# Side-chain swaps in a minibinder against a phytanoyl-CoA dioxygenase family protein

The binder covered a surface made mostly of loops, rich in charged side chains with some hydrophobic ones among them. The target was a phytanoyl-CoA dioxygenase family protein from the FCB group of bacteria, and the binder was 90 residues long. All structures and effects on binding were computed from predictions of the interface, and none was measured.

Target sequence: MSIEQLQENGLTGPFELADKSLVDAVCEVGIELQALQRQENIVRQLAGQERQFRTKIDRHMEFKVMRDLCLDDNVKSVVSEHFGNDLFIWGSVFQLKSEGVSENIWHHDRAYENGRDQVNLYDTSNHFSILFALTDIGYGAGRIEYVKGSHQPIDGWNRDMRFVKEVPKLVHDRIGTLTMERGQFTVFHSQIMHRSLPFEYGEPRISLAVRLARKGTQIPDYYPQNPNPAAETQGIARFNPSATFSFD

Starting binder: GKIVEVALSSDPRAVDLSKVKNLEASPNALVARRTVDGKEYDFVLDGGKVYQVDPVTKEATEVKAKVLDEQNPEDSDDDVDITIVEAEID

Predicted starting complex, target first:
């Protein structure tokens, strides 16, 4: 891994998994969770229930194969040099995109923007994300764009919002494109501004994003205000969001 | 007053709805926190209405607003609802 690429651009990769034998099993978890989510929301809609069922988030404590993917030897090689060996997973989400799926607008992956209990917005040393391609992520299949260097403050750009429709023209020449092949992964800082374009053509794509942090990093709890939407979902464990592990 | 764009979402950590006064928020309420000119503003979108929440008293007051865009939650990379509004603040 180029430590300079991650520090300069906020994203590095893609890299190959050393062992791709888990990819299909993790992909199947994502497929089954999406099917469950869609079926339940049809039933809820027919019943007039307003609350959306969401079950593709934070399932990493229930499905060991999701955690095992993070222990890959090449993931270790890339991650440990920058973030050390003692980490925990504090979040995860499957993304499934196929024909008809619209854009996901510009955003960053921090849970909060500047609340009273939030982690440091620009802490690039303690928390980060890994994106795993469980299928190819083709150019027309909801490809990812990101703003190079947006994990750090950029003069002339006030980024007090997590979600925006447009990034300012002053950063348009910093926009990078990410496509991936099945069994690749990318490491990026949580604050990097990114989006996915609408699905236009190609094969459906499935990815897993995992949120990691160094041991001892404080990550605010979802539980005190509203139930995490996933915690409402059928008794599936949502209140144990972290799993510690060591590359040693 | 001042017109601001606000991106409200189903991520509940931005605003503690259990402490908001003068509003019994539904399960579908969306929240946001904005910093505008060095001041923090908390917002709630519920029942088609936008509220500004006083950071000290936690009292909700309806403000003039209009919906600019809604993201399809089934298409979200983070599995959250997002609505963008234009709101008038003092």
């Amino acid at each position: 891994m180029s430590i300079e690429q991650l520090q300069e651009n906020g994203l590095t990769g893609p890299f190959e998994l050393a062992d791709k034998s888990l990819v299909d099993a993790v992909c199947e978890v994502g497929i089954e969770l999406q099917a469950l989510q869609r079926q339940e929301n049809i039933v809820r809609q027919l019943a007039g229930q307003e609350r959306q069922f969401r079950t593709k988030i934070d399932r990493h404590m229930e499905f060991k194969v999701m955690r095992d993917l993070c222990l890959d030897d090449n993931v270790k090689s890339v991650v440990s040099e920058h973030f050390g060996n003692d980490l925990f997973i504090w979040g995860s989400v499957f993304q499934l995109k196929s024909e008809g799926v619209s854009e996901n607008i510009w955003h960053h992956d921090r849970a909060y923007e500047n609340g009273r209990d939030q982690v440091n917005l620009y802490d690039t040393s303690n928390h980060f994300s890994i994106l795993f391609a469980l299928t190819d992520i083709g150019y027309g299949a909801g490809r990812i764009e990101y703003v190079k260097g947006s994990h750090q403050p950029i003069d002339g750009w006030n980024r007090d919002m997590r979600f925006v429709k447009e990034v300012p023209k002053l950063v348009h020449d910093r926009i990078g494109t990410l496509t991936m092949e099945r069994g690749q992964f990318t490491v990026f800082h949580s604050q990097i501004m990114h989006r996915s374009l609408p699905f236009e053509y190609g094969e459906p794509r499935i990815s897993l994003a995992v949120r990691l942090a160094r041991k001892g990093t404080q990550i605010p709890d979802y539980y005190p205000q509203n139930p995490n939407p996933a915690a409402e979902t059928q008794g599936i464990a949502r209140f144990n969001p972290s799993a510690t592990f060591s590359f040693d | 007053g001042k017109i601001v764009e606000v991106a409200l979402s189903s991520d509940p950590r931005a605003v503690d709805l259990s402490k908001v006064k003068n509003l019994e928020a539904s399960p579908n309420a969306l929240v946001a926190r904005r910093t505008v000119d060095g001041k923090e503003y908390d917002f709630v979108l519920d029942g088609g209405k936008v509220y500004q929440v006083d950071p000290v008293t936690k009292e909700a007051t309806e403000v003039k607003a209009k919906v600019l865009d809604e993201q399809n939650p089934e298409d979200s990379d983070d599995d959250v609802d997002i609505t963008i509004v234009e709101a008038e603040i003092d």

Each step applied swaps to the binder's parent sequence, the best design up to that point, and was compared with it.

## Step 1: Asp78Glu and Asp79Gly

Predicted binding improved after the loop swaps Asp78Glu and Asp79Gly. Glu78 kept the aspartate's salt bridges to target Arg162 and Arg211 and its hydrogen bond to His107, and added packing against His107 and Phe163. Gly79 gave up packing on target Arg54 and Ile57 but retained the backbone hydrogen bond to Arg54. A longer acid beside a flexible glycine may have fitted this site better. Both swaps were carried forward.

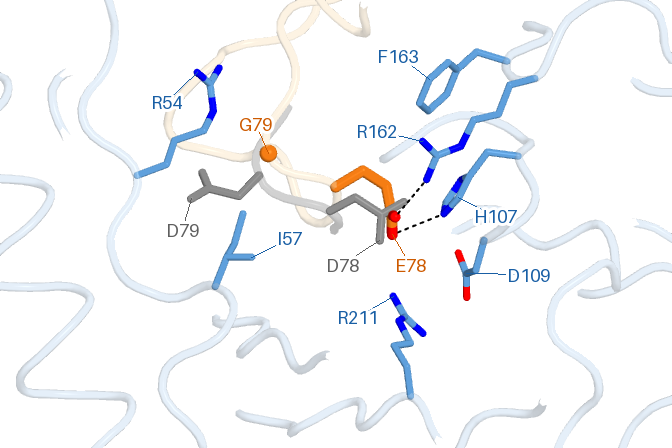
Asp78Glu and Asp79Gly near target Arg54, His107, Arg162, Phe163 and Arg211, with old side chains gray, new ones orange and target residues blue. Only one of the repeated predictions is pictured each time, with dashes for its possible hydrogen bonds; the text follows the consensus of the predictions, so the two can differ.

## Step 2: Asp11Gly, Asn28Asp and Asp69Tyr

With Asp11Gly, Asn28Asp and Asp69Tyr, the design became a stronger predicted binder. Loop residue Gly11 gave up a salt bridge to target Arg162 but removed a negative charge near Glu113. Asp28, in another loop, exchanged a hydrogen bond to target Glu50 for a salt bridge to Arg51. On strand 6, Tyr69 packed against target Ile105 and Lys165, replacing an acid that had paired with Lys165 but lay near Glu103. Relief of charge repulsion and the new aromatic packing may both have contributed. All three swaps entered the parent sequence.

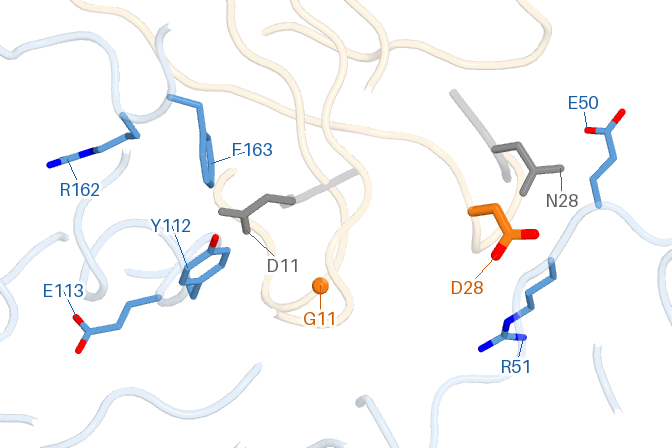
Asn28Asp and Asp11Gly with target Glu50, Arg51, Glu113 and Arg162.

## Step 3: Asp28Asn, Tyr69Thr and Glu78Asp

Together, Asp28Asn, Tyr69Thr and Glu78Asp hurt modelled binding severely. Asn28 lost the salt bridge to target Arg51, and the small Thr69 scarcely reached Ile105 and Lys165. Asp78 bonded to target His107, Arg162 and Arg211, so a shortage of polar contacts there was an unlikely cause. The swaps were discarded.

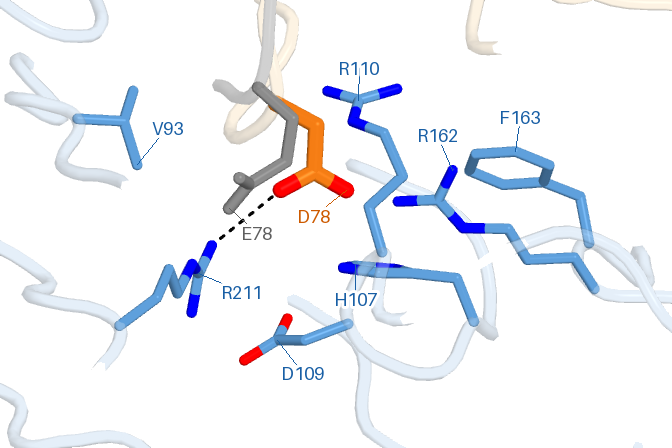
Glu78Asp among target His107, Asp109, Arg162 and Arg211.

## Step 4: Pro12Asp and Val80Ala

After Pro12Asp and Val80Ala, predicted binding moved neither up nor down appreciably. Pro12 had rested on target Asn114 and Tyr222, and Val80 on Tyr112, whereas both new loop residues only grazed the target. Binder Arg13 took up packing on Asn114 and Tyr222, which may have offset the losses. The parent sequence was retained.

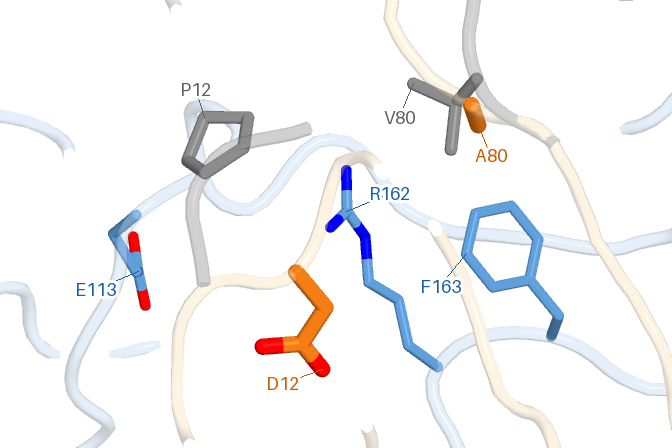
Pro12Asp and Val80Ala with target Glu113, Arg162 and Phe163, the old binder laid onto the new pose.

## Step 5: Thr35Asp and Glu74Gln

Computed binding was reduced after Thr35Asp and Glu74Gln. Both residues had made only marginal contact, yet Asp35 on strand 2 formed a salt bridge with target Arg116, and Gln74 in a loop hydrogen-bonded to Gln52. These gains did not explain the decline, although placing an acid near target Asp160 may have carried a cost. Neither swap was kept.

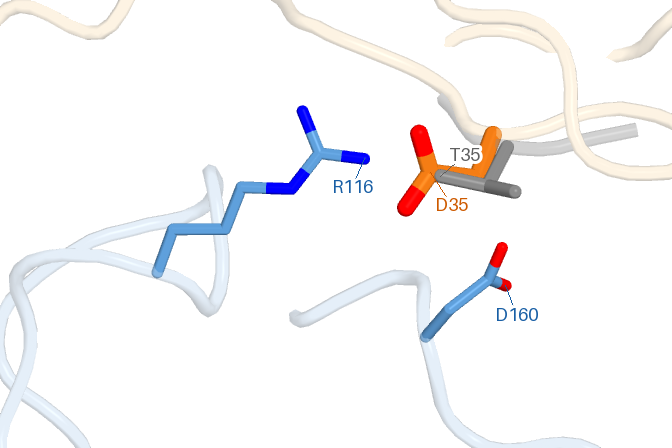
Thr35Asp with target Arg116 and Asp160.

## Step 6: Ser9Thr and Asn72His

Ser9Thr and Asn72His produced a weaker predicted binder. On strand 1, Ser9 had hydrogen-bonded to target Asn114, while Thr9 packed against Phe163 instead. Loop position 72 only brushed target Ser102 with either side chain. The lost hydrogen bond was the more visible cost, and the pair was dropped.

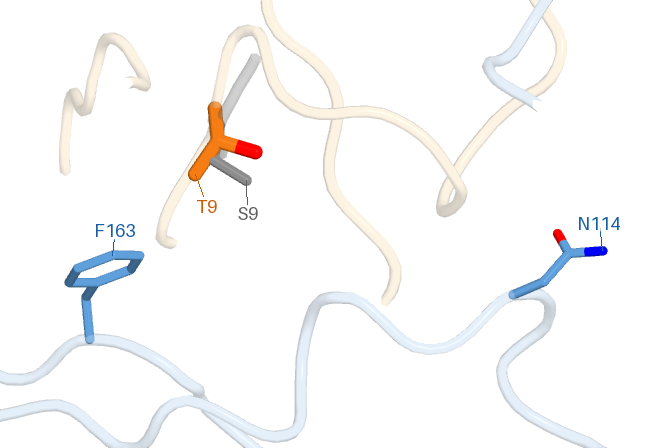
Ser9Thr with target Asn114 and Phe163.

## Step 7: Leu8Phe and Arg13Asp

Leu8Phe with Arg13Asp hurt binding in the model. Loop residue Arg13 had lain against target Asn226, but the shorter Asp13 made only glancing contact with Asn114 and Arg116. Position 8 on strand 1 had no lasting target contact in either form. Lost reach at 13 was a plausible cause, though an effect of Phe8 on the binder's fold could not be excluded. The parent sequence stood.

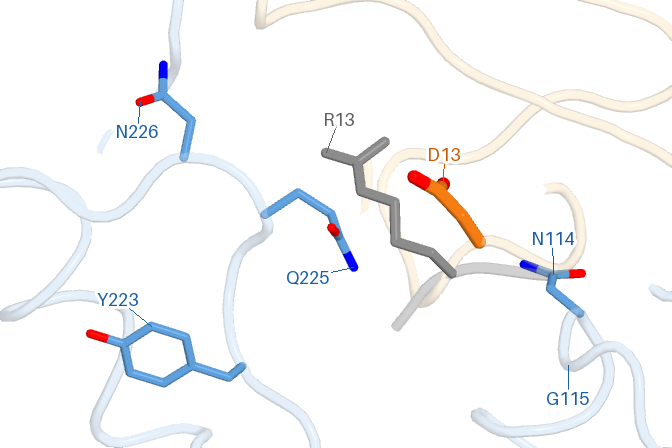
Arg13Asp near target Asn114, Tyr223, Gln225 and Asn226.

## Step 8: Glu5Arg and Asp77Leu

Glu5Arg and Asp77Leu moved predicted binding sharply downward. Position 5 on strand 1 packed on target Met161 with either charge. Loop residue Leu77 stayed against target Gln95 and Asn104, but could not reproduce the aspartate's salt bridge to Lys97 or hydrogen bond to Ser196. Binder Asp75 also lost its backbone bond to Asn104. A hydrocarbon side chain probably suited this polar site poorly, and the swaps were rejected.

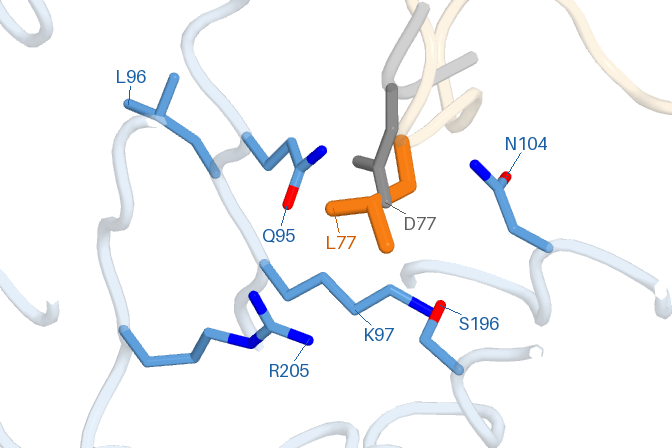
Asp77Leu among target Gln95, Lys97, Asn104 and Ser196.

## Step 9: Pro12Tyr and Ser76Gln

Modelled binding was greatly reduced after the loop swaps Pro12Tyr and Ser76Gln. Tyr12 packed on target Tyr112 and Glu113 in place of Asn114 and Tyr222, and Gln76 leaned on Arg54, which the serine had hardly reached. Binder Asp75 and Asp77 both lost their backbone bonds to target Asn104, and Asp77 lost its bond to Ser196. The larger residue at 76 may have displaced its neighbors. Neither swap was adopted.

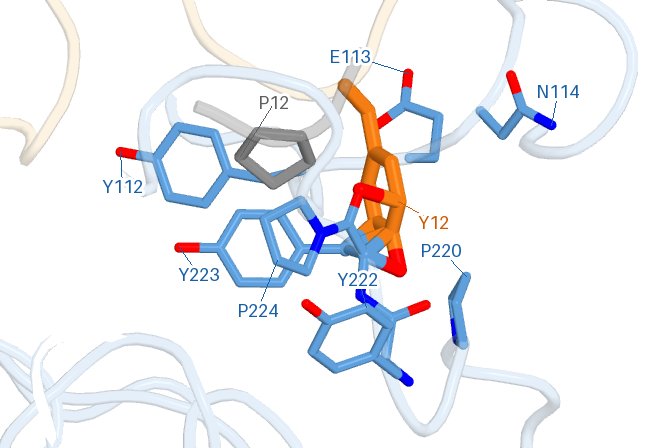
Pro12Tyr near target Tyr112, Glu113, Asn114 and Tyr222.

## Step 10: Asp16Asn and Asp81Gly

With Asp16Asn and Asp81Gly, the binder ended up weaker in the prediction. Loop position 16 remained at the fringe of the interface, near target Gln225. Gly81, also in a loop, lost the aspartate's salt bridge to target Arg54 and made no contact in its place, which probably accounted for the decline. The parent sequence was unchanged.

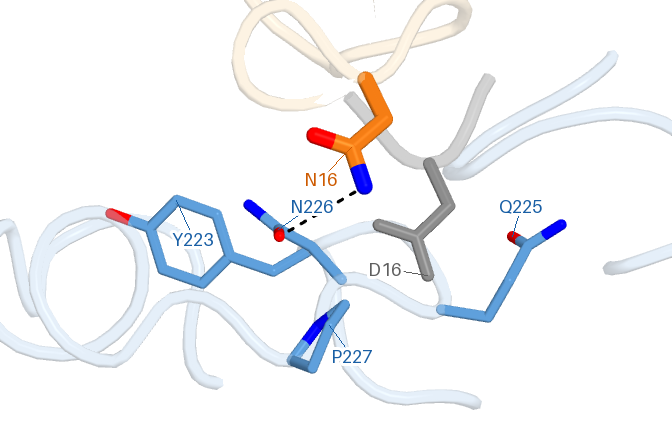
Asp16Asn near target Gln225 and Asn226.

## Step 11: Pro12Asp and Asp42Tyr

Pro12Asp combined with Asp42Tyr helped predicted binding. In place of the proline's packing, Asp12 formed a salt bridge with target Arg162 and a backbone hydrogen bond to Asn226. Binder Arg13 gained a bond to the backbone of target Asp221, and binder Thr35 one to Asp160. Position 42 on strand 3 stayed clear of the target. Since Pro12Asp had brought no gain alongside Val80Ala, either Tyr42 helped indirectly or Ala80 had masked a benefit. Both new swaps were carried forward.

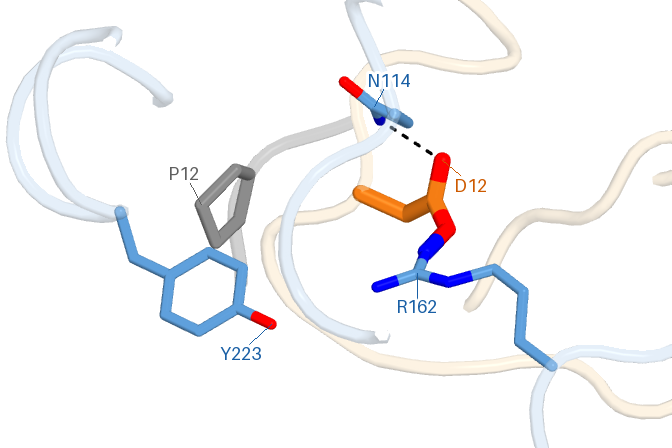
Pro12Asp with target Asn114, Arg162 and Tyr223, the old binder laid onto the new pose.

## Step 12: Val6Ile and Ala7Gly

After Val6Ile and Ala7Gly on strand 1, computed binding fell steeply. Ile6, like the valine, only skimmed target Met161. Ala7 had packed its methyl group against target Phe163, and Gly7 left little of that contact. Glycine may also have destabilized the strand. The pair was discarded.

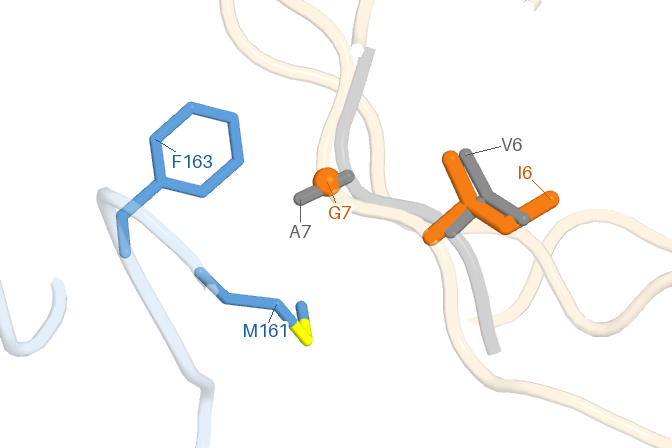
Ala7Gly and Val6Ile beside target Met161 and Phe163.

## Step 13: Arg34Lys and Asp81Gly

Predicted binding dropped markedly after Arg34Lys and Asp81Gly. On strand 2, Arg34 had paired with target Asp160 and packed on Met161, and Lys34 sustained neither interaction despite its matching charge. Gly81 again lost the salt bridge to target Arg54, and binder Asp28 lost its bridge to Arg51. The fall exceeded that in step 10, suggesting that arginine's reach and broad guanidinium group mattered. The swaps were not kept.

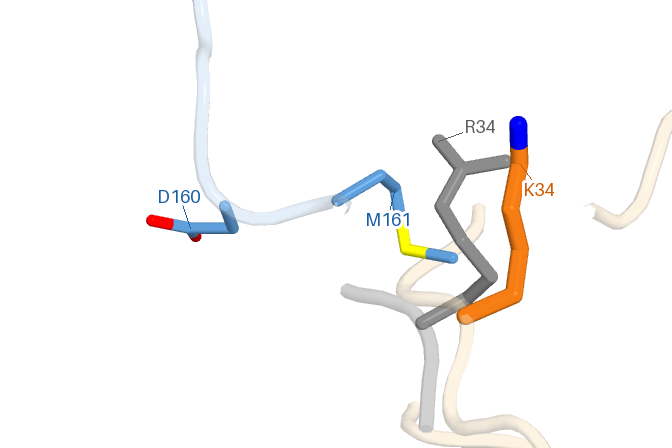
Arg34Lys with target Asp160 and Met161.

## Step 14: Arg34Asp, Asp75Leu and Asp77Tyr

Arg34Asp, Asp75Leu and Asp77Tyr gave a much weaker predicted binder. The pose shifted, and Asp34 could not pair with the similarly charged target Asp160. Leu75 lost the loop's hydrogen bonds to target Ser102 and Asn104. Tyr77 gave up the salt bridge to target Lys97 and lay against Ile105, His107 and Phe163. The added packing apparently could not replace the polar anchors, and all three swaps were rejected.

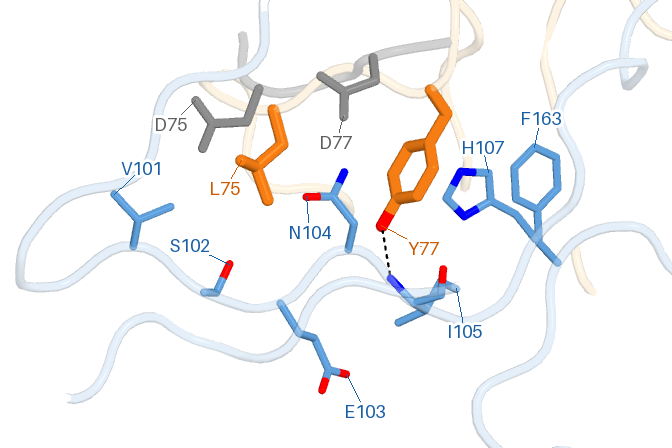
Asp77Tyr and Asp75Leu near target Ser102, Asn104, Ile105, His107 and Phe163, the old binder laid onto the new pose.

## Step 15: Pro27Ile, Glu74Arg and Glu78Ile

The loop swaps Pro27Ile, Glu74Arg and Glu78Ile hurt modelled binding. In a shifted pose, Ile27 packed on target Gln49 instead of Arg51, and Arg74 reached Gln45. Ile78 escaped the like charge of target Asp109 but forfeited the salt bridge to Arg211, which both acids at this position had made. That loss may have contributed, and the parent sequence was retained.

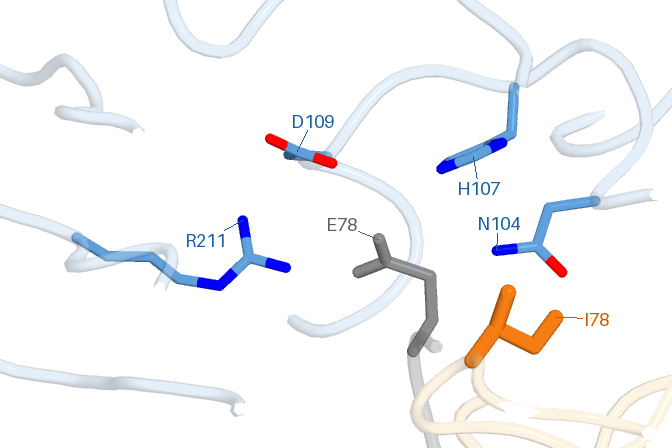
Glu78Ile among target Asn104, His107, Asp109 and Arg211.

## Step 16: Ser76Phe and Ile84Val

Ser76Phe and Ile84Val sent predicted binding far downward. Phe76 packed against target Asn104 and His107, but the pose moved and binder Asp77 lost its salt bridge to Lys97. Position 84 on strand 7 touched the target only lightly before and after. As with Gln76, extra bulk appeared to disturb the neighboring aspartate. Both swaps were dropped.

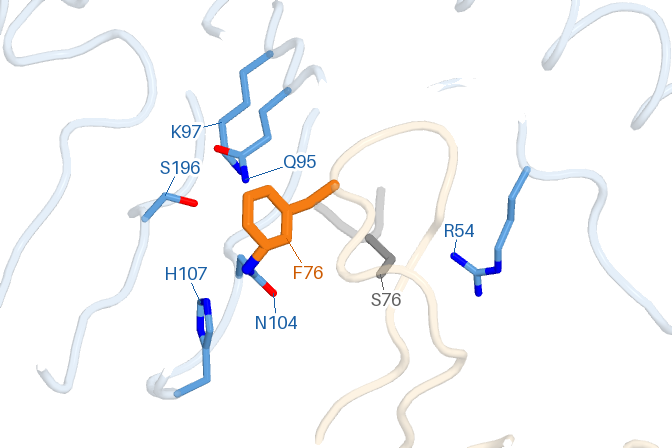
Ser76Phe near target Lys97, Asn104 and His107.

## Step 17: Gln71Asp, Pro73Ala and Ile84Gln

Computed binding was greatly reduced after Gln71Asp, Pro73Ala and Ile84Gln. Loop residue Asp71 lost the glutamine's packing on target Asn104 and its bond to the Ile105 backbone, and sat near the acidic Glu103. At position 73, the backbone bond moved from target Arg54 to Gln52. Gln84 gained a bond to the backbone of target Phe163, but the pose shifted, perhaps because the loop had lost proline's rigidity. None was adopted.

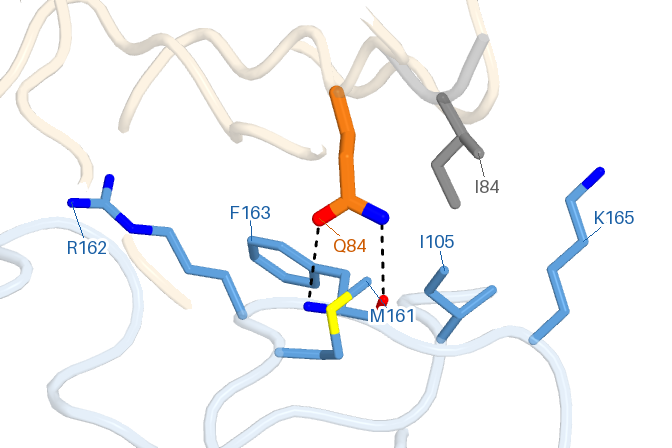
Ile84Gln near target Ile105, Phe163 and Lys165.

## The resulting design and the target's preferences

The best design came from step 11 and carried Asp11Gly, Pro12Asp, Asn28Asp, Asp42Tyr, Asp69Tyr, Asp78Glu and Asp79Gly. It was predicted to bind far better than the starting design, with a confidently modelled interface.

Final binder: GKIVEVALSSGDRAVDLSKVKNLEASPDALVARRTVDGKEYYFVLDGGKVYQVDPVTKEATEVKAKVLYEQNPEDSDEGVDITIVEAEID

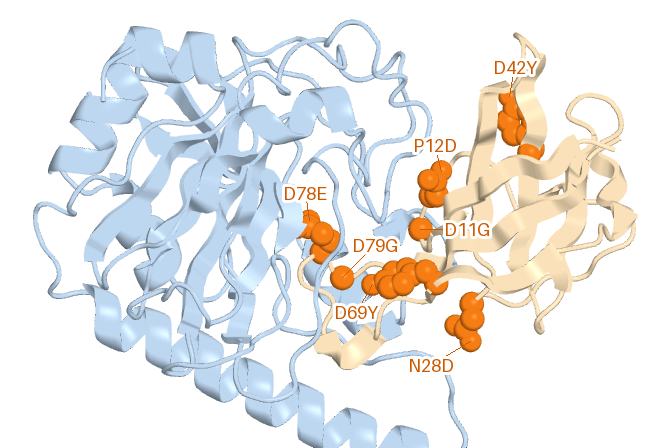
The whole final complex, with the target pale blue, the binder pale orange and side chains that differ from the start as orange spheres.

No swap was tested alone, so the preferences of individual positions were inferred. The predictions favored an acidic binder loop, with Asp75 hydrogen-bonded to target Ser102 and Asn104, Asp77 paired with Lys97, Glu78 with Arg211 and Asp81 with Arg54. Binder Gln71 and Pro73 added bonds to the target's Ile105 backbone and Arg54.

Around this loop, the predictions favored binder Arg34 against target Asp160 and Met161, and acids at binder positions 12 and 28 facing Arg162 and Arg51. They also favored a long side chain at 13, Ala7 against target Phe163, and Tyr69 over Ile105 and Lys165.

They disfavored hydrophobic replacements for the loop's acids, side chains larger than serine at 76, glycine at 7 or 81, and lysine or aspartate at 34. New contacts generally did not improve predicted binding when they came at the cost of these polar anchors.